# Side-chain replacements in a nanobody against a Coccinellidae PX domain-containing protein

The target is a PX domain-containing protein from Coccinellidae.

Target sequence: MTQISGGEKKNLVFEIISARIQEEVNERKYVIYNLQVRHLSGNDDLRPSLIERRYSQFLNLYNSLKIEYPELLVSIDFPKKVLLGNFDNDLISTRSIGFETLLKHIAANSLLRNSKSLVIFLQEPEVTQAKELMAKNLHGQFPY

Starting nanobody, numbered sequentially along its chain: EVQLVESGGGLVQAGGSLRLSCVASGITLEDLELAWYRQPPGNERDWVATILNDETLYADSVKGRFTVSRDNAKNTLYLQMNSLEPEDTATYYCWDDDNEIWGQGTLVTVSS

Modelled complex:
Amino acid sequence: MTQISGGEKKNLVFEIISARIQEEVNERKYVIYNLQVRHLSGNDDLRPSLIERRYSQFLNLYNSLKIEYPELLVSIDFPKKVLLGNFDNDLISTRSIGFETLLKHIAANSLLRNSKSLVIFLQEPEVTQAKELMAKNLHGQFPY
Amino acid sequence: EVQLVESGGGLVQAGGSLRLSCVASGITLEDLELAWYRQPPGNERDWVATILNDETLYADSVKGRFTVSRDNAKNTLYLQMNSLEPEDTATYYCWDDDNEIWGQGTLVTVSS
């Protein structure tokens, strides 16, 4: 399912379905947001994708889009970065709403929906997988 | 291309001081959440310190002895390490939490 004909619009739907606090031994805690991505078209039978993203990945998406299409992002009030309080349920909930608002805005605009920034965001490795690979490499050698 | 390069490690006597540097290229460090981690020989990586704007956090084991700071004009993150102990022996890494990039590390050895 790689091409869409000119007669049908691609419907991309994003939903933040859950969040959890990830704690690693002797490392900082962080919040993982579970993002569901759906492609809704008339003949598309693909199952929804579920990917894990953290605050910094959403922030990078937002900042990259501001560089690419600054006028299209002026209405977005992106959740600000803080050092303290990151694990408060109210902040996690507010951030979930903010991330979902950004993603819905992206999905509603064809330039944003087709942007390089969104493609990169959707192709990034999952947070847990990337950290596990780096931890394994440090036992024998530095990964880079 | 984004790179973080640590320097300033070396051999130092217990009670001594070292200042580590992490120079960034391809990104501007201002407004980023930045951290130092360390990996003692044969052990897992431990968090040391984090800085975001003017706010800092430290692991209990280094509080009062280590100071993290950032010089935006030089695009450099620093770790000032005072009153060093043999248990501080480790490879020290800088971490850019926003972009999820590790530096290559710099070895600190503290002799008794």
């Amino acid at each position: 399912m790689t091409q869409i004909s000119g007669g049908e619009k691609k419907n991309l739907v994003f939903e933040i379905i859950s969040a959890r606090i990830q704690e690693e031994v002797n490392e900082r805690k962080y919040v993982i947001y579970n993002l569901q991505v759906r492609h809704l078209s008339g003949n598309d039978d693909l199952r929804p994708s579920l990917i894990e993203r953290r605050y910094s990945q959403f922030l990078n998406l937002y900042n990259s889009l501001k560089i690419e299409y600054p006028e299209l992002l002026v209405s977005i009030d992106f959740p600000k970065k803080v050092l303290l309080g990151n694990f408060d349920n109210d902040l996690i909930s507010t951030r979930s709403i903010g991330f979902e608002t950004l993603l819905k805005h992206i999905a509603a605009n064809s330039l944003l929906r087709n942007s390089k920034s969104l493609v990169i965001f959707l192709q990034e490795p999952e947070v847990t997988q990337a950290k596990e690979l780096m931890a394994k490499n440090l036992h024998g050698q530095f990964p880079y | 291309e984004v790179q973080l390069v640590e320097s300033g490690g070396g051999l130092v006597q217990a009670g001594g001081s070292l200042r580590l540097s992490c120079v960034a290229s391809g990104i501007t460090l201002e407004d980023l959440e930045l951290a130092w981690y360390r990996q003692p020989p044969g052990n897992e990586r431990d968090w040391v310190a984090t800085i975001l704007n003017d706010e800092t956090l430290y692991a209990d084991s280094v509080k009062g002895r280590f100071t993290v700071s950032r010089d935006n004009a030089k695009n450099t993150l620093y770790l000032q390490m005072n009153s060093l102990e043999p248990e501080d022996t480790a490879t020290y890494y800088c971490w850019d939490d926003d972009n999820e990039i590790w530096g290559q590390g710099t070895l600190v050895t503290v002799s008794s």

All structures and outcomes here are predictions, with no laboratory measurement of binding behind them.

## Glutamate 100 to glutamine

The nanobody's Glu100, in CDR3, forms a salt bridge with the target's Arg54. What happens when an amide replaces its charge?

Expected binding stays about level, so the starting nanobody remains the working design. Gln100 finds no steady partner, and the pose shifts, letting the nanobody's Glu55 hydrogen-bond to the target backbone at Leu83 and Leu84. Those gains may offset the lost bridge.

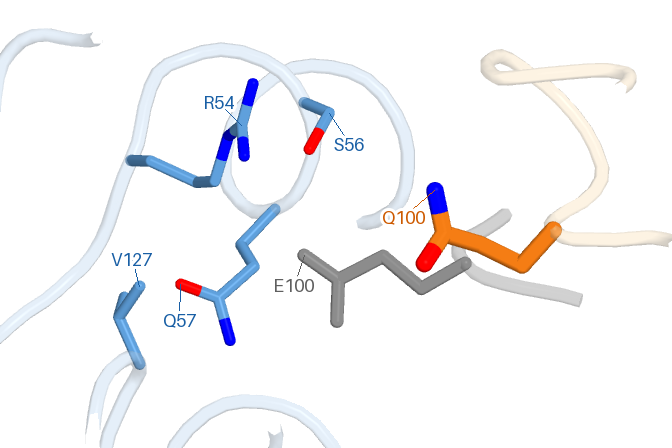
Glutamate 100 to glutamine, with the old side chain gray, the new one orange, and target residues including Arg54 and Ser56 blue. Dashes in these pictures mark polar contacts in a single prediction; a bond that most other predictions lack is treated as absent in the text.

## Aspartate 97 to proline

Asp97, also in CDR3, pairs with the same target arginine. How does a rigid proline fare here?

The variant is expected to be a weaker binder and is set aside. No reliable pose emerges. Proline removes the charge and constrains the backbone, and either could be responsible.

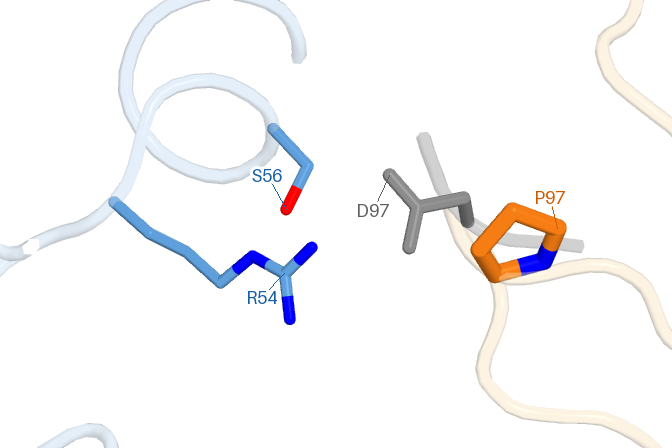
Aspartate 97 to proline, with the target's Arg54 and Ser56.

## Aspartate 31 to alanine

In CDR1, Asp31 has a backbone hydrogen bond with the target's Lys81. Does trimming it to alanine matter?

Predicted binding hardly changes, and Asp31 stays. Ala31 has no lasting contact, and framework packing against the target's Leu138 and Met134 disappears, suggesting that these contacts contribute little.

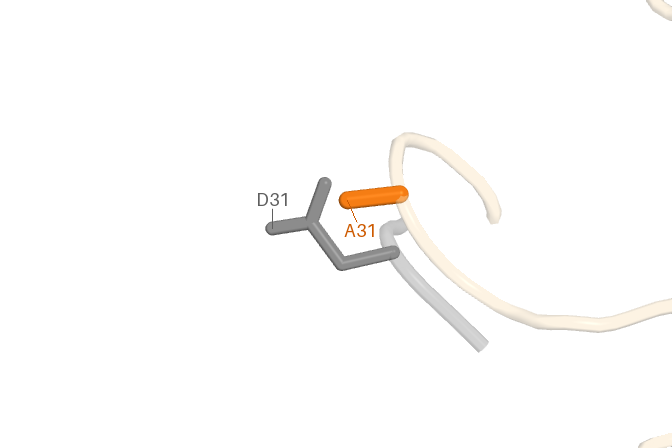
Aspartate 31 to alanine, with no target residue near enough to draw.

## Glutamate 33 to valine

Glu33 of CDR1 makes a salt bridge with the target's Arg28. What comes of exchanging it for a small hydrophobic side chain?

This variant is expected to be a stronger binder and becomes the working design. Val33 rests against the target's Lys81, while the nanobody's Tyr37 and Trp95 now pack on Arg28. Lysine and arginine have long hydrocarbon stems, and covering them may be worth more than the old bridge. The gain comes despite lost contacts with the target's Leu138 and Met134, and despite the nanobody's Asp46 approaching the similarly charged target Glu27.

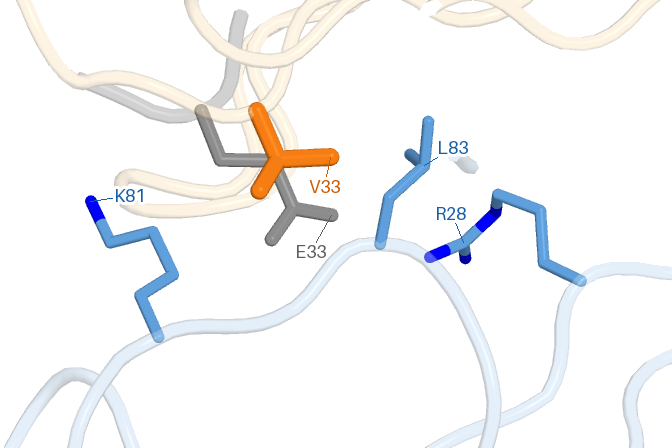
Glutamate 33 to valine, with the target's Arg28, Lys81 and Leu83.

## Leucine 57 to isoleucine

Leu57 in CDR2 lies against Leu83 and Leu84 in a target loop. Are leucine and its isomer interchangeable here?

A much weaker binder is expected, so leucine stays. The nanobody cannot be placed with confidence, leaving no contacts to explain the drop. Isoleucine branches nearer the backbone, which may spoil the fit.

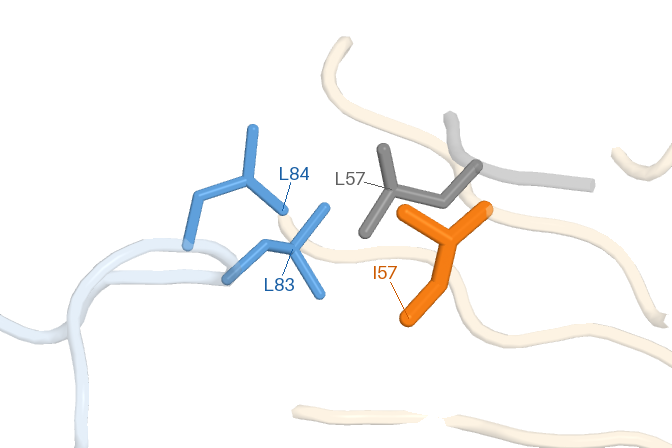
Leucine 57 to isoleucine, with the target's Leu83 and Leu84.

## Tryptophan 95 to leucine

Trp95 in CDR3 packs against the target's Arg28. What does a smaller side chain do in its place?

The result is expected to be a stronger binder, and Leu95 joins Val33 in the working design. Leucine only grazes Arg28, and the nanobody's Tyr37 and Trp102 lose their packing on it. However, CDR3's Asp97 gains a backbone hydrogen bond with that arginine, and Glu100 gains packing and a salt bridge. Removing the bulky ring plausibly gives the acidic loop access to Arg28.

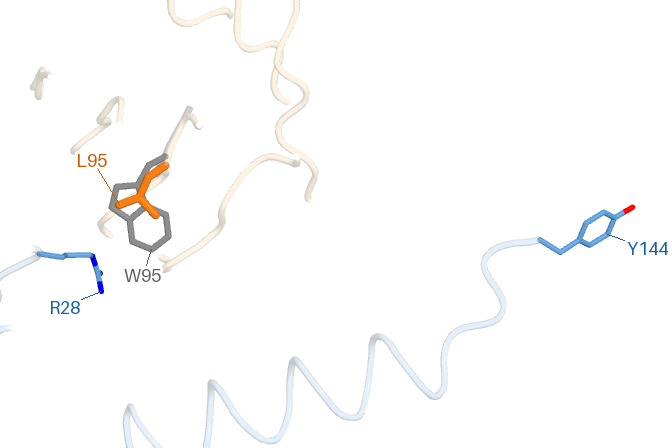
Tryptophan 95 to leucine, with the target's Arg28 and Tyr144.

## Threonine 56 to serine

Thr56 in CDR2 just brushes the target's Leu83. Does its methyl group count?

The variant is expected to bind about as well, and threonine is retained. Ser56 makes the same faint contact, although neighboring Glu55 stops packing on Leu83. The methyl appears to add little.

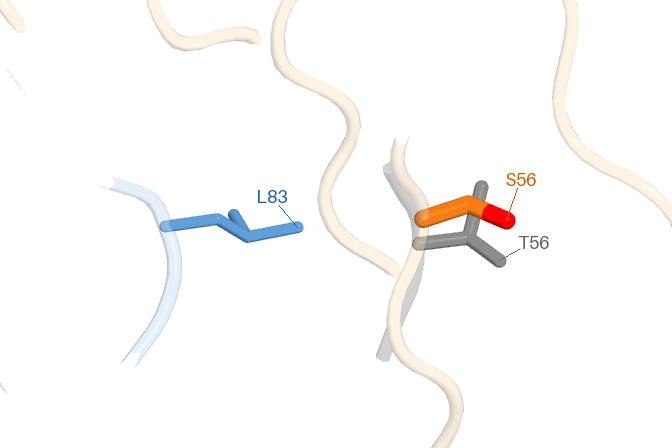
Threonine 56 to serine, with the target's Leu83.

## Asparagine 99 to aspartate

Asn99 in CDR3 has only a glancing contact with Asn60, in a target helix. What does another negative charge bring?

Predicted strength is essentially unchanged, as is the working design. Asp99 is equally marginal and forms no salt bridge, which probably explains why its charge earns nothing.

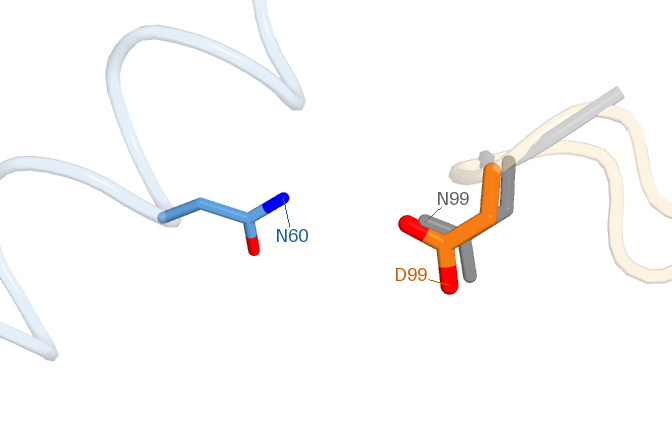
Asparagine 99 to aspartate, with the target's Asn60.

## Threonine 50 to valine

Thr50 in CDR2 packs on the target's Leu83. How does valine, similar in shape but without the hydroxyl, compare?

It is expected to make a far weaker binder and is dropped. Val50 still meets Leu83, but the pose shifts and the nanobody's Asp97 loses its backbone hydrogen bonds with the target's Arg28 and Arg54. The hydroxyl may support the nanobody's own conformation, though the local contact does not reveal a cause.

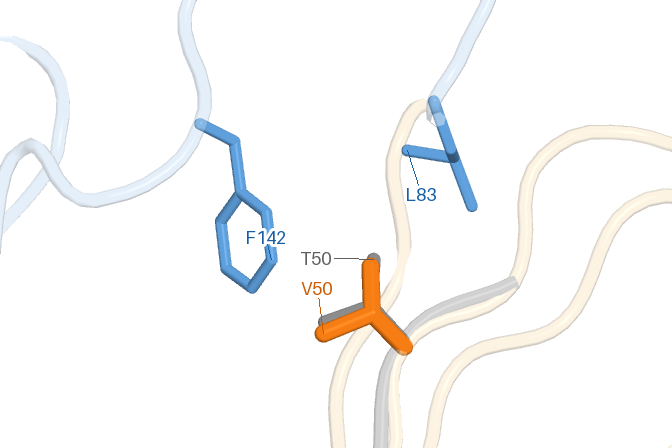
Threonine 50 to valine, with the old nanobody overlaid on the new pose beside the target's Leu83 and Phe142.

## Glutamate 100 to aspartate

By now, CDR3's Glu100 bridges the target's Arg28 and Arg54 and packs on the former. What if the acid is shorter by a carbon?

The variant is expected to be a stronger binder, and Asp100 is carried forward. It keeps the salt bridges but gives up the packing. The nanobody's Leu95 now settles against Arg28, and its framework Glu44 against the target's Val25. Since glutamine was tolerated here in the starting design, the gain may reflect a better fit in the rearranged interface more than a strict need for charge.

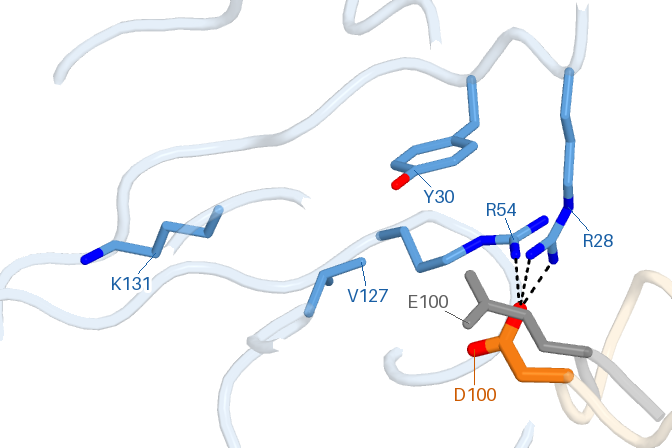
Glutamate 100 to aspartate, with target residues including Arg28, Tyr30 and Arg54.

## Aspartate 31 to glutamate

Asp31 in CDR1 still has its backbone hydrogen bond with the target's Lys81. Does a longer acid change anything?

Neither a stronger nor a weaker binder is expected, and aspartate remains. Glu31 keeps that bond. Together with the alanine variant, this suggests that the side chain matters little.

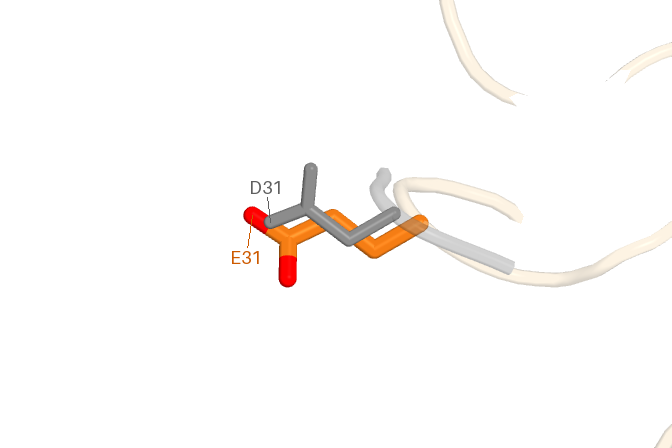
Aspartate 31 to glutamate, with no target residue within drawing range.

## Glutamate 55 to tyrosine

Glu55 in CDR2 leans on the target's Leu83. How does an aromatic ring suit that spot?

This replacement is expected to give a weaker binder and is not kept. Tyr55 scarcely reaches Leu83. Its rigid ring may be unable to lie where the flexible glutamate does.

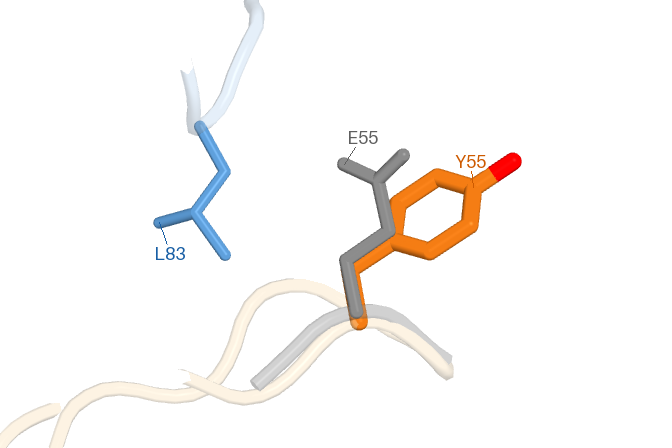
Glutamate 55 to tyrosine, with the target's Leu83.

## Leucine 95 to valine

CDR3's Leu95 now packs on the target's Arg28. What follows from shrinking it again?

The variant is expected to be a much weaker binder, so Leu95 stays. Valine hardly touches Arg28, and the nanobody's Asp97 loses its salt bridge to the target's Arg54. Contacts with the target's Val25 and Glu27 also go. The position seems to suit an intermediate size, with tryptophan too bulky and valine too short or wrongly branched.

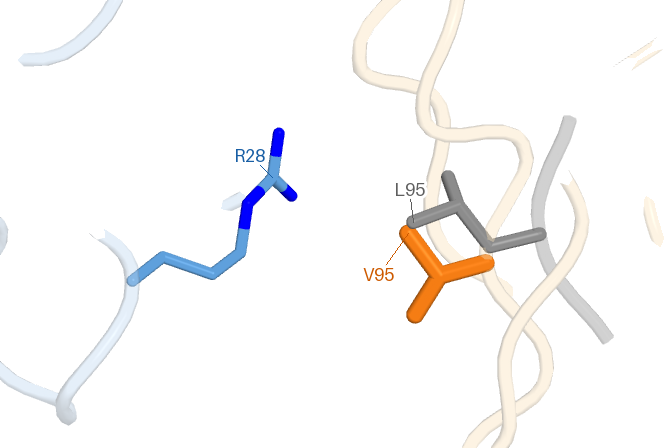
Leucine 95 to valine, with the target's Arg28.

## Leucine 57 to glutamate

Leu57 of CDR2 continues to cover the target's Leu83 and Leu84. What happens with a charged side chain there?

A far weaker binder is expected, and the working design stands. The pose shifts, and Glu57 bridges to the target's Arg28, keeping Leu84 but losing Leu83. New polar contacts elsewhere apparently do not compensate. Given the isoleucine result, this patch probably needs leucine's shape as well as its hydrophobicity.

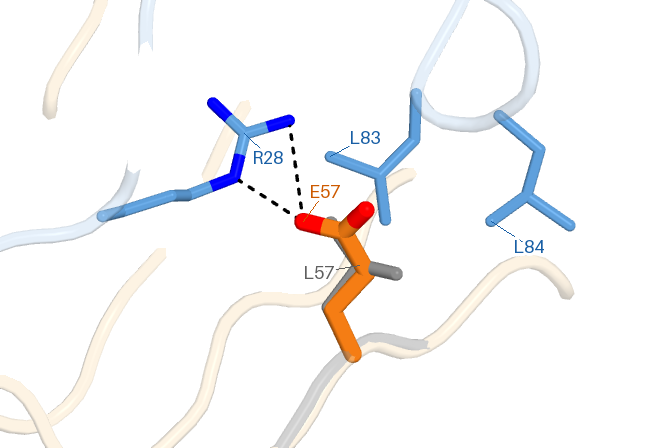
Leucine 57 to glutamate, with the old nanobody overlaid on the new pose beside the target's Arg28, Leu83 and Leu84.

## Aspartate 97 to asparagine

CDR3's Asp97 now has salt bridges and backbone hydrogen bonds with the target's Arg28 and Arg54. What does a neutral counterpart do?

It is expected to yield a weaker binder and is passed over. Asn97 preserves the backbone bonds and adds a hydrogen bond to Arg28, but cannot form salt bridges. With shape nearly unchanged, the missing charge is the likely cause.

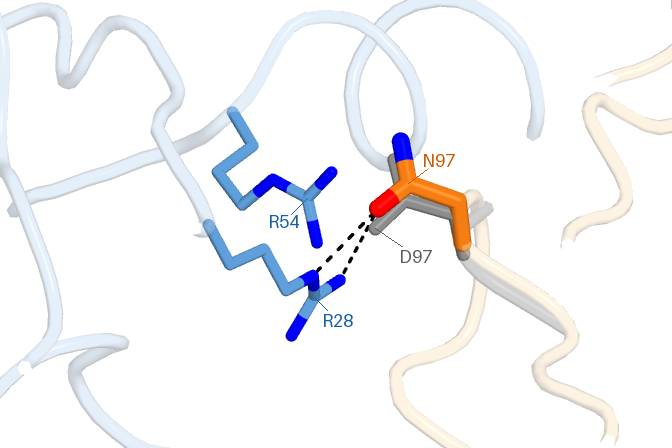
Aspartate 97 to asparagine, with the target's Arg28 and Arg54.

## Aspartate 98 to glutamate

Asp98 in CDR3 forms a salt bridge with the target's Lys81 and meets the target's Ser56 through packing and a backbone hydrogen bond. Does length matter here?

The prediction is for similar binding, and Asp98 is kept. Glu98 preserves these contacts and packs on Lys81, while the nanobody's Val33 loses that packing. The exchange looks roughly even.

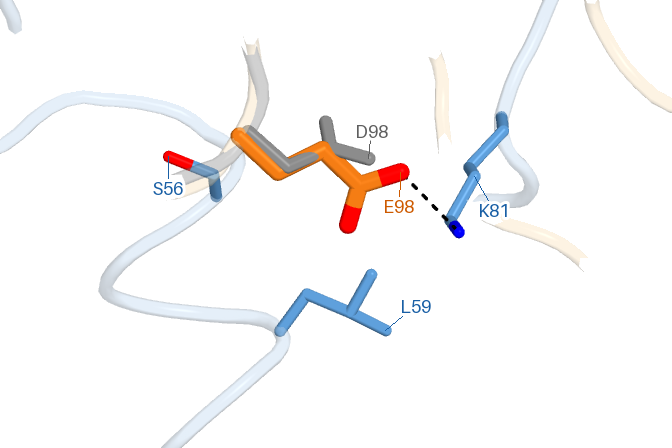
Aspartate 98 to glutamate, with the target's Ser56, Leu59 and Lys81.

## Aspartate 97 to methionine

Asp97 in CDR3 remains paired with the target's Arg28 and Arg54. How does a flexible hydrophobic chain fare between them?

The variant is expected to be a far weaker binder and is left behind. Met97 keeps the backbone bonds and packs on Arg28, but the salt bridges vanish, the pose shifts, and framework contacts with the target's Val25 and Glu27 are lost. Like proline and asparagine, it points to a need for negative charge.

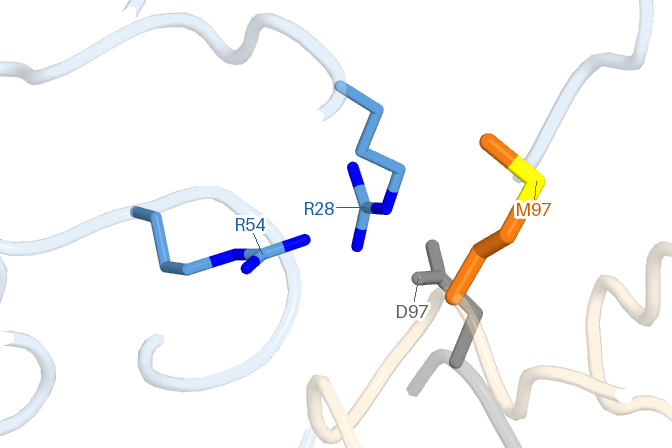
Aspartate 97 to methionine, with the target's Arg28 and Arg54.

## What the target asks of a binder

The best design combines glutamate 33 to valine, tryptophan 95 to leucine and glutamate 100 to aspartate. It is expected to be a much stronger binder than the starting nanobody, though its modelled interface is only moderately confident.

Final sequence: EVQLVESGGGLVQAGGSLRLSCVASGITLEDLVLAWYRQPPGNERDWVATILNDETLYADSVKGRFTVSRDNAKNTLYLQMNSLEPEDTATYYCLDDDNDIWGQGTLVTVSS

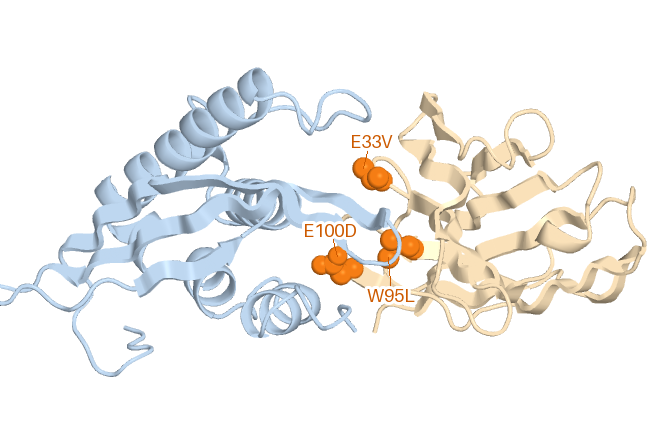
The final complex, with the target pale blue, the nanobody pale orange, and side chains that differ from the start as orange spheres.

The predictions favor an acidic CDR3 facing the target's basic residues: Asp97 and Asp100 against Arg28 and Arg54, and either acid at position 98 against Lys81. They also favor modest hydrophobic side chains on those residues' stems, with the nanobody's Val33 on Lys81 and Leu95 on Arg28. At the target's Leu83 and Leu84, they favor keeping CDR2's Thr50, Glu55 and Leu57, alongside the unvaried Leu52.

Nanobody positions 31, 56 and 99 tolerate the replacements tried. The predictions argue against neutralizing position 97, using tryptophan or valine at 95, or placing tyrosine at 55 or glutamate at 57. Even the seemingly conservative valine at 50 and isoleucine at 57 carry large predicted costs.